Mutating a minibinder against a GyrI-like domain, round by round

The surface this binder covers takes in one face of a helix, a strand, several loops and the C-terminal tail of the target, a GyrI-like small molecule binding domain-containing protein from Pseudonocardiaceae. The binder has 70 residues and meets that surface mainly with its N-terminal loop and first helix. Nothing here is measured in a lab: the structures and the effect of each mutation are all computed.

Target sequence: MNQPSQRPDSEDGDRLVRAELAVFADDWTITVRDAAAPFDGTARPWIQALLRDFVAAQDGAIGITTARPVNVPLTIEVRSHEPAGDDLERWDHVVETGLHTPTGRLITSPFPRRDNDPTTVTVPPGHYAARVHHAGLGTMSADGLDGDDRYYLLLWPDTPRPTRVLKRYPHSIGG

Starting binder: MRYNFKNLNPFYVITILAKFFGRLADDPEDLEEFLEYLDSVDEEKLSPGARKNYRELKEKVKKRLAERRR

Computed backbone of the complex, before any changes:
């Protein structure tokens, strides 16, 4: 018998979308943005938030500071409701924020592109609360190019939230 | 504090401060925080290319601060 135990667990019971991506973190940053929303990745408050909170937000975009300037794993998950709790102990750094995606097309590539771009994720259009999770931040090699850092963006329909750090990583992520 | 430099990769911080110097380096409080951070960086842990960028950035910050204090 090779079927895994199929328990739609309560953690996954209201999942609408899950995408597991490899995204290039140009300048140690990955961006998740609505395909049509205006976006300024050079705005001072955006850069300041990336340097302060490891997460920045504009109306239609979220930026995530990464530990490495290479392709890194990003999971985007959309649920129908706010999670019943958070498991902050699993994660190194956790930030809550908001995202408005009027098109429902989320672009994660710094190089926009072809029709079947695997870094474009389709979600229901609307307003979302967002929780960004960083893990593996202490696993970097001495040159900072190898590591097991990973990033998880959780969205649920809700009024967008102001950016707020729920768990702050207390160490240097670059060594 | 406007920045969390101590918990960030120094190559990243130096890269971003250098790239966006004109956007970030208007506020004297930010310039002082940048210099404080740059003074704390151990240059021997930087690659030779990063060390050059670090030194150039540090001189730009010092020059801008001096201009603000004339």
């Amino acid at each position: 018998m090779n079927q895994p135990s199929q328990r739609p667990d309560s953690e996954d019971g209201d999942r609408l979308v899950r995408a597991e991506l490899a995204v290039f973190a140009d300048d140690w940053t990955i961006t998740v943005r609505d395909a049509a929303a205006p976006f300024d990745g050079t705005a001072r408050p955006w850069i300041q938030a990336l340097l302060r909170d490891f997460v920045a937000a504009q109306d239609g975009a979220i930026g995530i500071t990464t530990a490495r300037p290479v392709n890194v794993p990003l999971t985007i998950e959309v649920r129908s409701h706010e999670p019943a709790g958070d498991d902050l102990e699993r994660w190194d750094h956790v930030v809550e924020t908001g995202l408005h995606t009027p098109t429902g097309r989320l672009i994660t590539s710094p190089f926009p592109r072809r029709d079947n771009d695997p870094t474009t994720v389709t979600v229901p259009p609307g307003h979302y609360a967002a929780r960004v999770h960083h893990a593996g931040l202490g696993t970097m090699s001495a040159d900072g190019l190898d590591g097991d850092d990973r990033y998880y963006l959780l969205l649920w329909p809700d009024t967008p939230r102001p950016t707020r750090v729920l768990k702050r990583y207390p160490h240097s992520i670059g060594g | 504090m406007r920045y969390n430099f101590k918990n960030l990769n120094p190559f990243y911080v130096i890269t971003i401060l250098a790239k966006f110097f004109g956007r970030l380096a208007d506020d004297p409080e930010d310039l002082e925080e940048f210099l404080e951070y740059l003074d704390s960086v151990d240059e021997e842990k930087l690659s030779p290319g990063a060390r050059k960028n670090y030194r150039e950035l540090k001189e730009k910050v010092k020059k801008r601060l001096a201009e603000r204090r004339r």

Each round makes one mutation in the best design so far, which I call the template, and compares the result with it. Both chains have an aspartate at position 27, so watch which one is meant.

Round 1 is L8G, and per the model it probably does little to affinity for the target. L8, in the binder's N-terminal loop, rests against the target's L51 and F54, whereas glycine only grazes the target's S172. Binder N4 and N7 also lose hydrogen bonds to the backbone of target L51 and Y169. On the first helix, F20 leaves the target's T42 and R23 reaches its I47. Removing a hydrophobic side chain from an interface usually costs something, and these contacts do not explain why it is tolerated here. The template keeps L8.

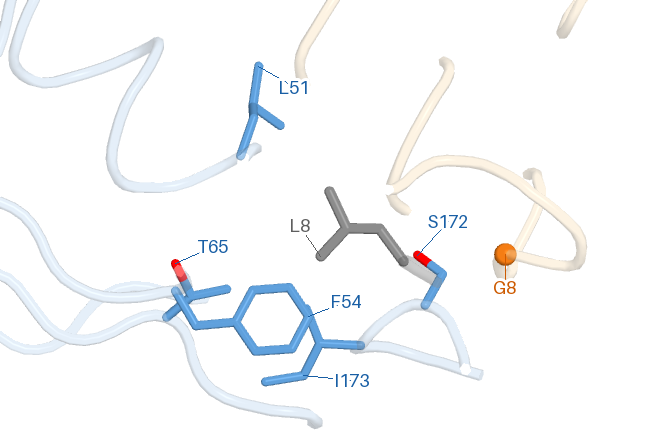
L8G near target L51, F54, T65, S172 and I173, with the old side chain in gray, the new one in orange and target residues in blue. The close-ups each come from a single predicted structure, whose polar contacts are dashed; the discussion ignores those that don't recur across predictions.

In round 2, A25K goes into the template and predicted binding improves. Position 25 is on the binder's first helix, and neither alanine nor lysine keeps a steady contact with the target. What changes is elsewhere: binder L24 now leans on target R44, N7 touches target S172, and Y3 gives up its hydrogen bond to target Q48. The benefit is presumably indirect, perhaps through how the helix sits, but the contacts do not settle it. A25K is carried forward.

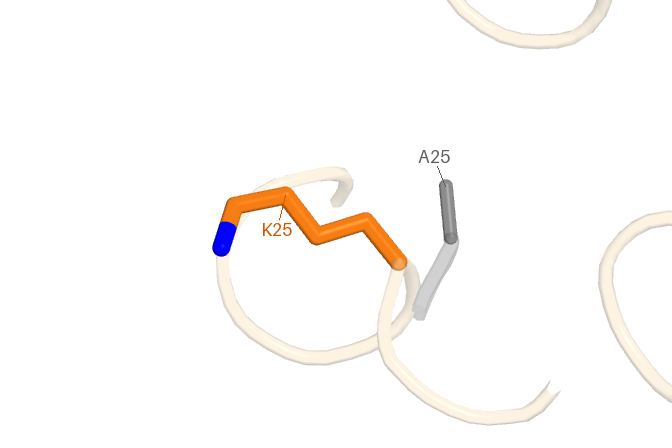
A25K on the binder, with no target residue close enough to be drawn.

Round 3 grafts F11L onto the template, which tightens its modelled grip on the target. Both the old phenylalanine and the new leucine lie against the target's W28 from the binder's first helix, and no other contact changes. Either is a reasonable hydrophobic partner for a tryptophan ring. Leucine may fit a little more comfortably among its present neighbors, though the contacts offer no clear reason for the gain. The template now carries A25K+F11L.

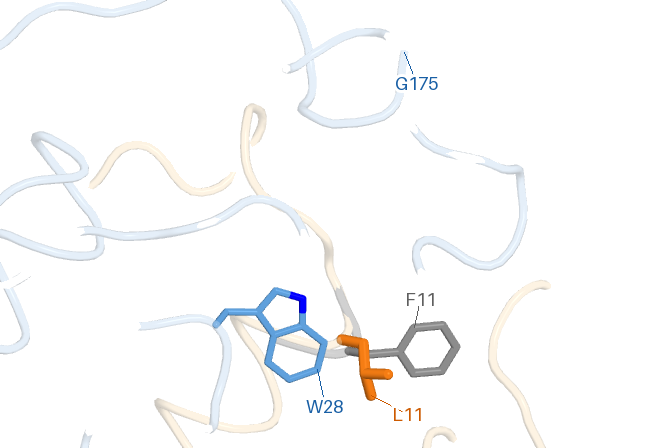
F11L shown with target W28 and G175.

Round 4 tries N7Y, and binding drops sharply, per the model. N7 sits in the binder's loop, touching H171 and S172 in the target's tail and making a backbone-to-backbone hydrogen bond with I173. Tyrosine keeps that bond but lies against target P170 instead. Binder K6 picks up a backbone hydrogen bond to target S172, while N4 loses its backbone pairing with target L51. My reading is that a small polar side chain nestles against the tail, and a bulky ring forces the loop to rearrange. N7 stays.

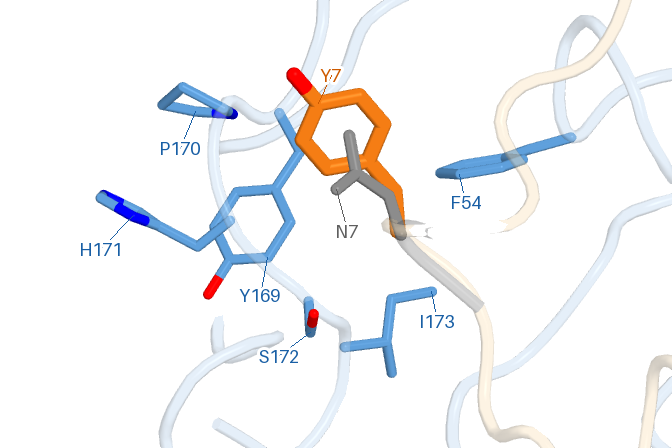
N7Y among target F54, Y169, P170, H171, S172 and I173.

Round 5 is K19S, which the model expects to lower affinity a great deal. K19 reaches from the binder's first helix to form a salt bridge with the target's D27. Serine is short and uncharged, and it holds no steady contact with the target. The hydrogen bond from binder Y3 to target Q48 returns, evidently without making up the difference. The likely lesson is that this acidic spot wants a long, positively charged partner. The template keeps K19.

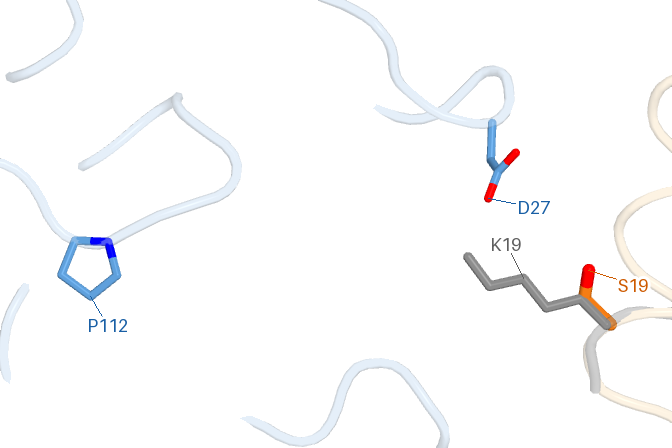
K19S shown with target D27 and P112.

When D30Y is introduced in round 6, predicted binding declines steeply. D30, on the binder's second helix, forms a salt bridge with the target's R44, as does the binder's own D27. With tyrosine there, the model cannot place the binder with confidence, so there are no new contacts to interpret. Losing the negative charge beside that arginine is a plausible cause, although the bulk of the ring could contribute too. D30 is retained.

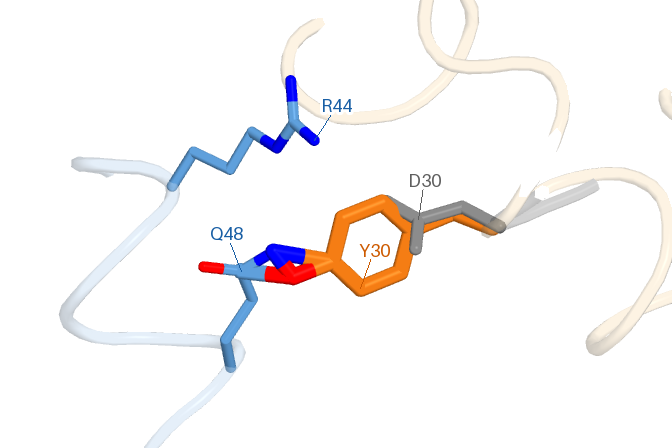
D30Y shown with target R44 and Q48.

Round 7 puts F5L into the template and loosens its predicted hold on the target. F5, in the binder's loop, sits against L51 on the target's helix. Leucine still touches L51, and binder N4 gains a contact with target F54, so on paper nothing is lost. I would infer that the broad phenyl ring covers L51 better than a smaller, branched side chain does. F5 remains.

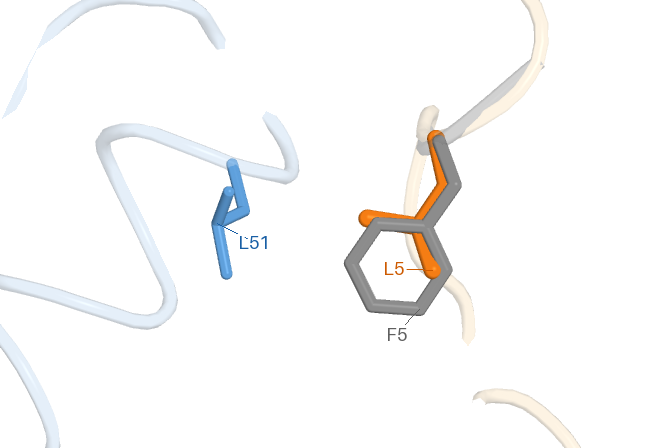
F5L next to target L51.

Round 8 tries F5Y, and modelled binding falls a long way. Where phenylalanine rests firmly on the target's L51, tyrosine hardly reaches it. Binder R23 gains a hydrogen bond to the backbone of target T42, but that does not rescue the design. The only chemical difference is a hydroxyl, which suggests that a polar tip is unwelcome here and pulls the ring off its hydrophobic partner. The template is unchanged.

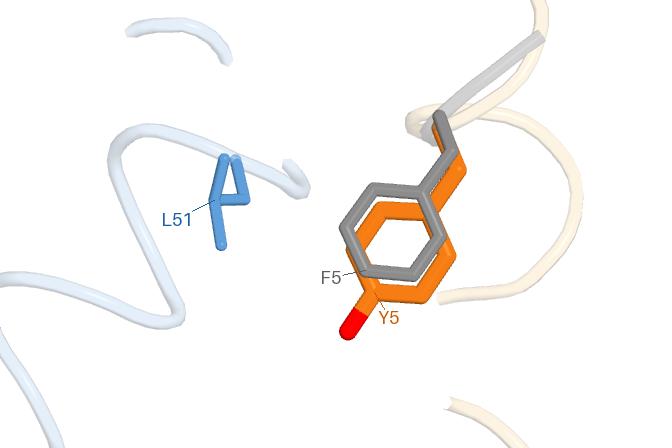
F5Y next to target L51.

Round 9 is Y3D, and per the model it probably cuts affinity heavily. Y3, near the start of the binder's loop, lies across Q48 and L51 on the target's helix. The aspartate variant yields no trustworthy bound arrangement. An acid might look attractive with the target's R44 and R52 nearby, but it is short and charged, and presumably cannot replace the surface that the ring covers. Y3 stays.

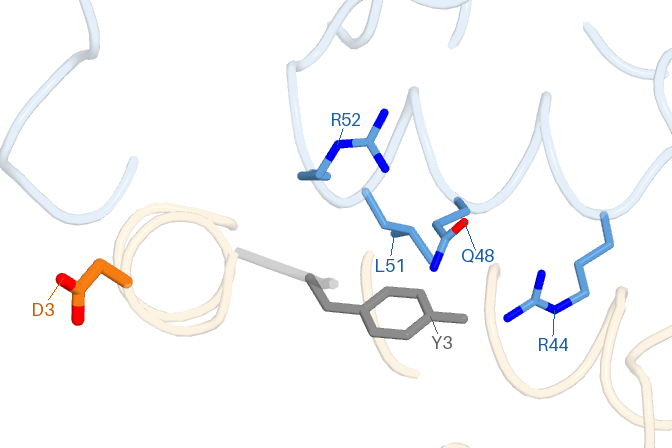
Y3D, with the variant laid onto the earlier design's pose, shown with target R44, Q48, L51 and R52.

With Y12I introduced in round 10, computed binding improves. In the template, Y12 on the binder's first helix touches the target's D27, W28, L51 and T65 and hydrogen bonds to T65. Isoleucine keeps only the contact with W28. Meanwhile the binder's loop engages the target's tail more closely: N7 gains hydrogen bonds to the backbone of P170 and H171, and N9 gains a backbone hydrogen bond to S172. The smaller side chain may make room for loop and tail to settle together, so a residue with many contacts is not necessarily the best one for its position. The template becomes A25K+F11L+Y12I.

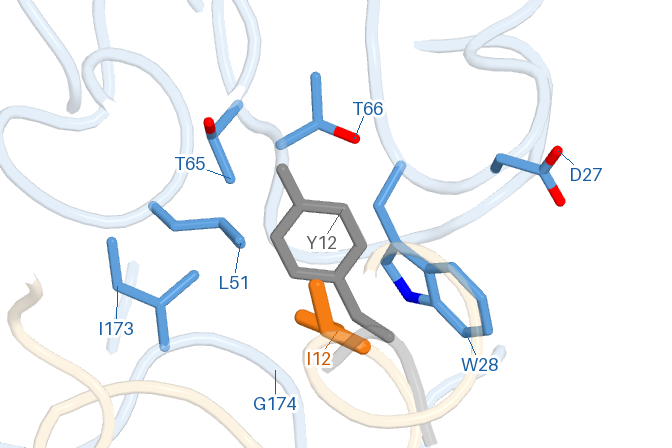
Y12I among target D27, W28, L51, T65, T66, I173 and G174.

Round 11 grafts on N9R, which weakens the predicted grip. Binder N9 runs alongside the target's tail, using its backbone to hydrogen bond with S172 and I173, and both touching G174 and bonding to that residue's backbone. Arginine keeps the S172 bond and the touch on G174 but loses the bonds to I173 and G174. Binder N7 also trades its bonds to target P170 and H171 for one to Y169, and L8 meets target I173. Asparagine's short amide seems well matched to exposed backbone, while a long side chain disturbs the alignment. N9 is kept.

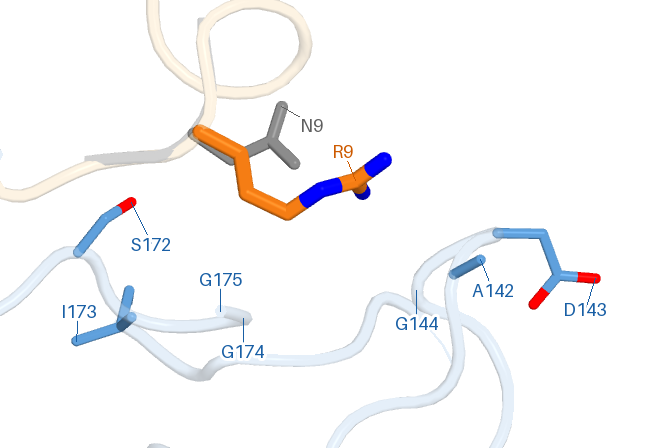
N9R shown with target A142, D143, G144 and tail residues S172 to G175.

Round 12 tries F5R, and binding plunges, per the model. The phenyl ring that sat on the target's L51 gives way to a flexible, charged side chain, and no reliable placement of the binder emerges. Taken with leucine and tyrosine at the same position, this suggests that the site needs something both large and fully nonpolar. The template keeps F5.

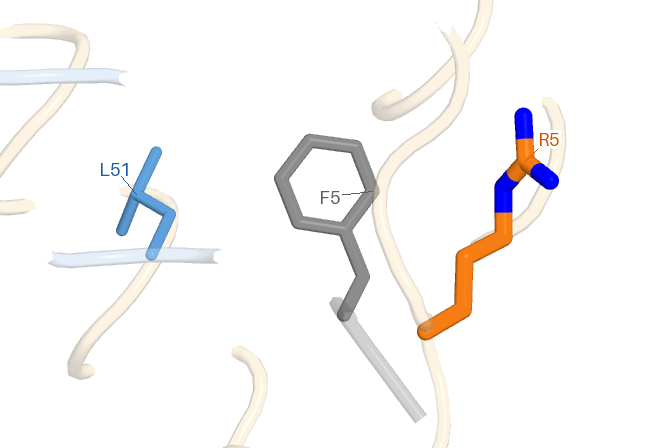
F5R next to target L51.

Round 13 is N9Y, and the prediction is much lower affinity. Tyrosine keeps the backbone pairing with the target's I173 and lies against G174 and G175, but asparagine's hydrogen bonds to S172 and G174 are gone. Binder N7 again loses its bonds to target P170 and H171, and new contacts from Y3 to target Q48 and from L8 to target I173 do not compensate. As with arginine, a larger residue appears to upset the hydrogen bonding along the tail. N9 stays.

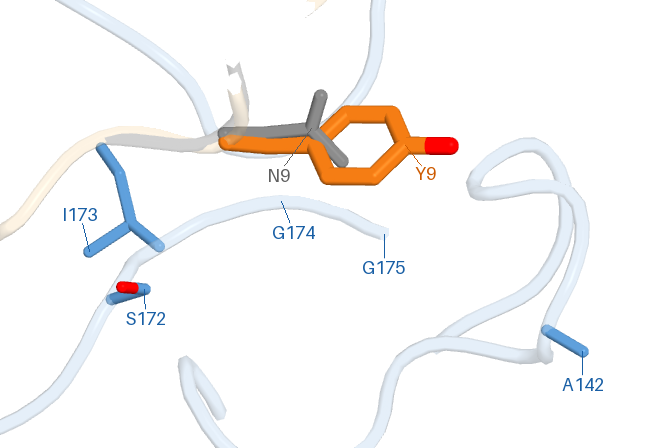
N9Y shown with target A142 and tail residues S172 to G175.

When Y3E enters the template in round 14, predicted binding declines severely. Glutamate makes no lasting contact, leaving the target's Q48 and L51 without the tyrosine ring. Binder N4 loses its backbone pairing with target L51, and N7 its bond to target P170. The binder seems to shift, with L8, V13 and T15 newly touching target I173, L51 and D27 respectively, and R2 moving away from the like charge of target R44. Both acids fare badly at position 3, so the missing ring, the added charge or both are likelier culprits than side-chain length. Y3 is retained.

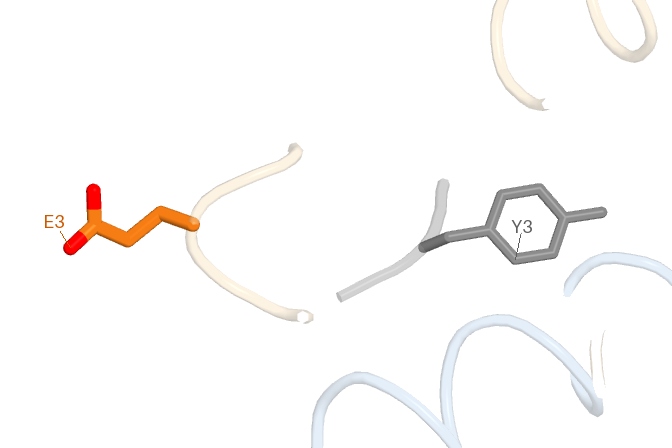
Y3E, with the old binder laid onto the new pose and no target residue close enough to be drawn.

Round 15 grafts N4H onto the template and greatly loosens its modelled grip. Binder N4 touches the target's R52 and pairs backbone to backbone with L51. Histidine keeps the R52 contact but loses that pairing. Binder N7 also lets go of target H171 and of the P170 backbone, while L8 meets target I173. The L51 bond vanished in round 1 with no clear penalty, so I suspect the wider disturbance of the loop matters more than that bond alone. The template keeps N4.

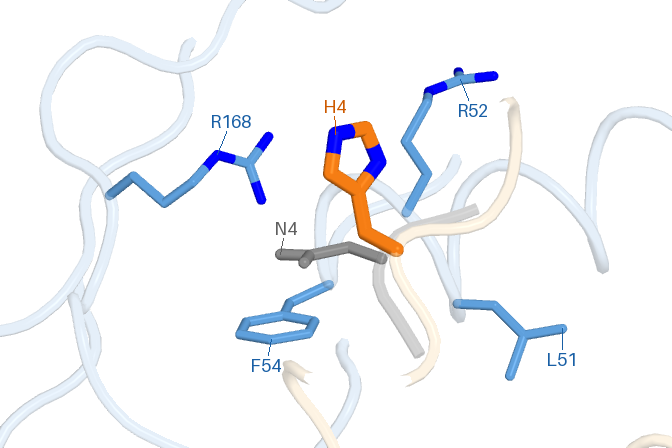
N4H shown with target L51, R52, F54 and R168.

Round 16 tries L11F, and binding holds about steady, per the model. Phenylalanine sits on the target's W28 just as leucine does, with added contacts from binder L8 to target I173 and from K19 to target D27. This reverses round 3, yet does not undo that round's gain. The neighboring Y12 has since become isoleucine, so leucine's advantage may have depended on having a bulky residue next door. L11 stays in the template.

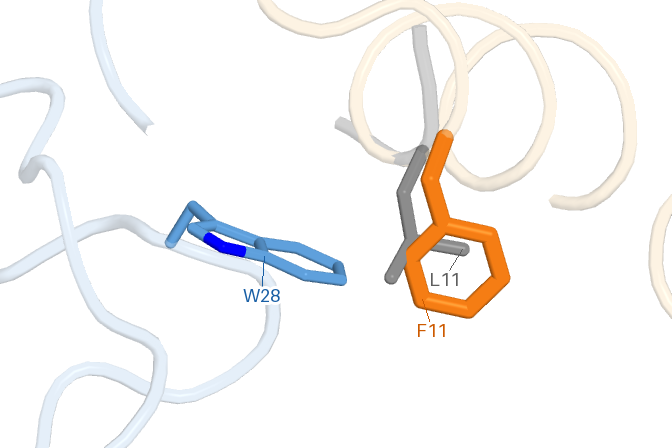
L11F next to target W28.

The best design overall is the starting binder with A25K+F11L+Y12I. It is predicted to bind far better than the start, and its modelled interface is confident.

Final binder: MRYNFKNLNPLIVITILAKFFGRLKDDPEDLEEFLEYLDSVDEEKLSPGARKNYRELKEKVKKRLAERRR

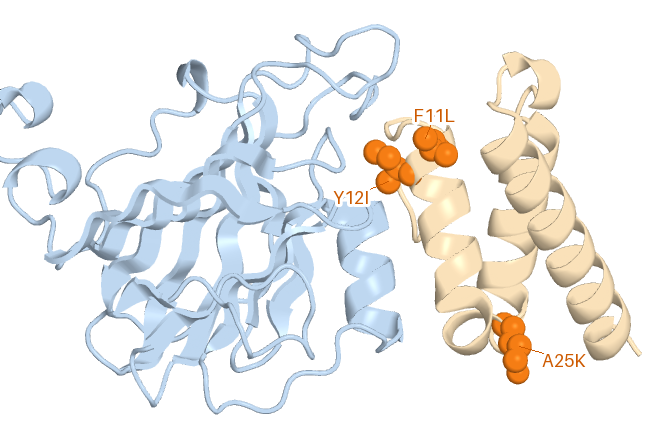
The whole final complex, with the target in pale blue, the binder in pale orange and the side chains that differ from the start as orange spheres.

For this target, the predictions favor aromatic cover over the helix around L51, from binder Y3 and F5. Avoid acids at position 3, and smaller or more polar side chains at position 5. Along the target's tail, from P170 to G174, they favor compact asparagines at binder positions 7 and 9 that hydrogen bond to exposed backbone, with another at position 4 beside the target's R52. Every bulkier replacement tried at those positions is predicted to weaken binding.

Against the target's W28, the predictions favor hydrophobic residues: isoleucine over tyrosine at binder position 12, and then either leucine or phenylalanine at 11. They also favor keeping the charge pairs, binder K19 with target D27 and binder D30 with target R44. Lysine is preferred to alanine at position 25 despite having no steady contact, and position 8 tolerates glycine, at least in the starting design. Binder T15, I16, F20, R23, L24 and D27 complete the modelled interface, but they are never mutated here, so their best side chains remain an open question.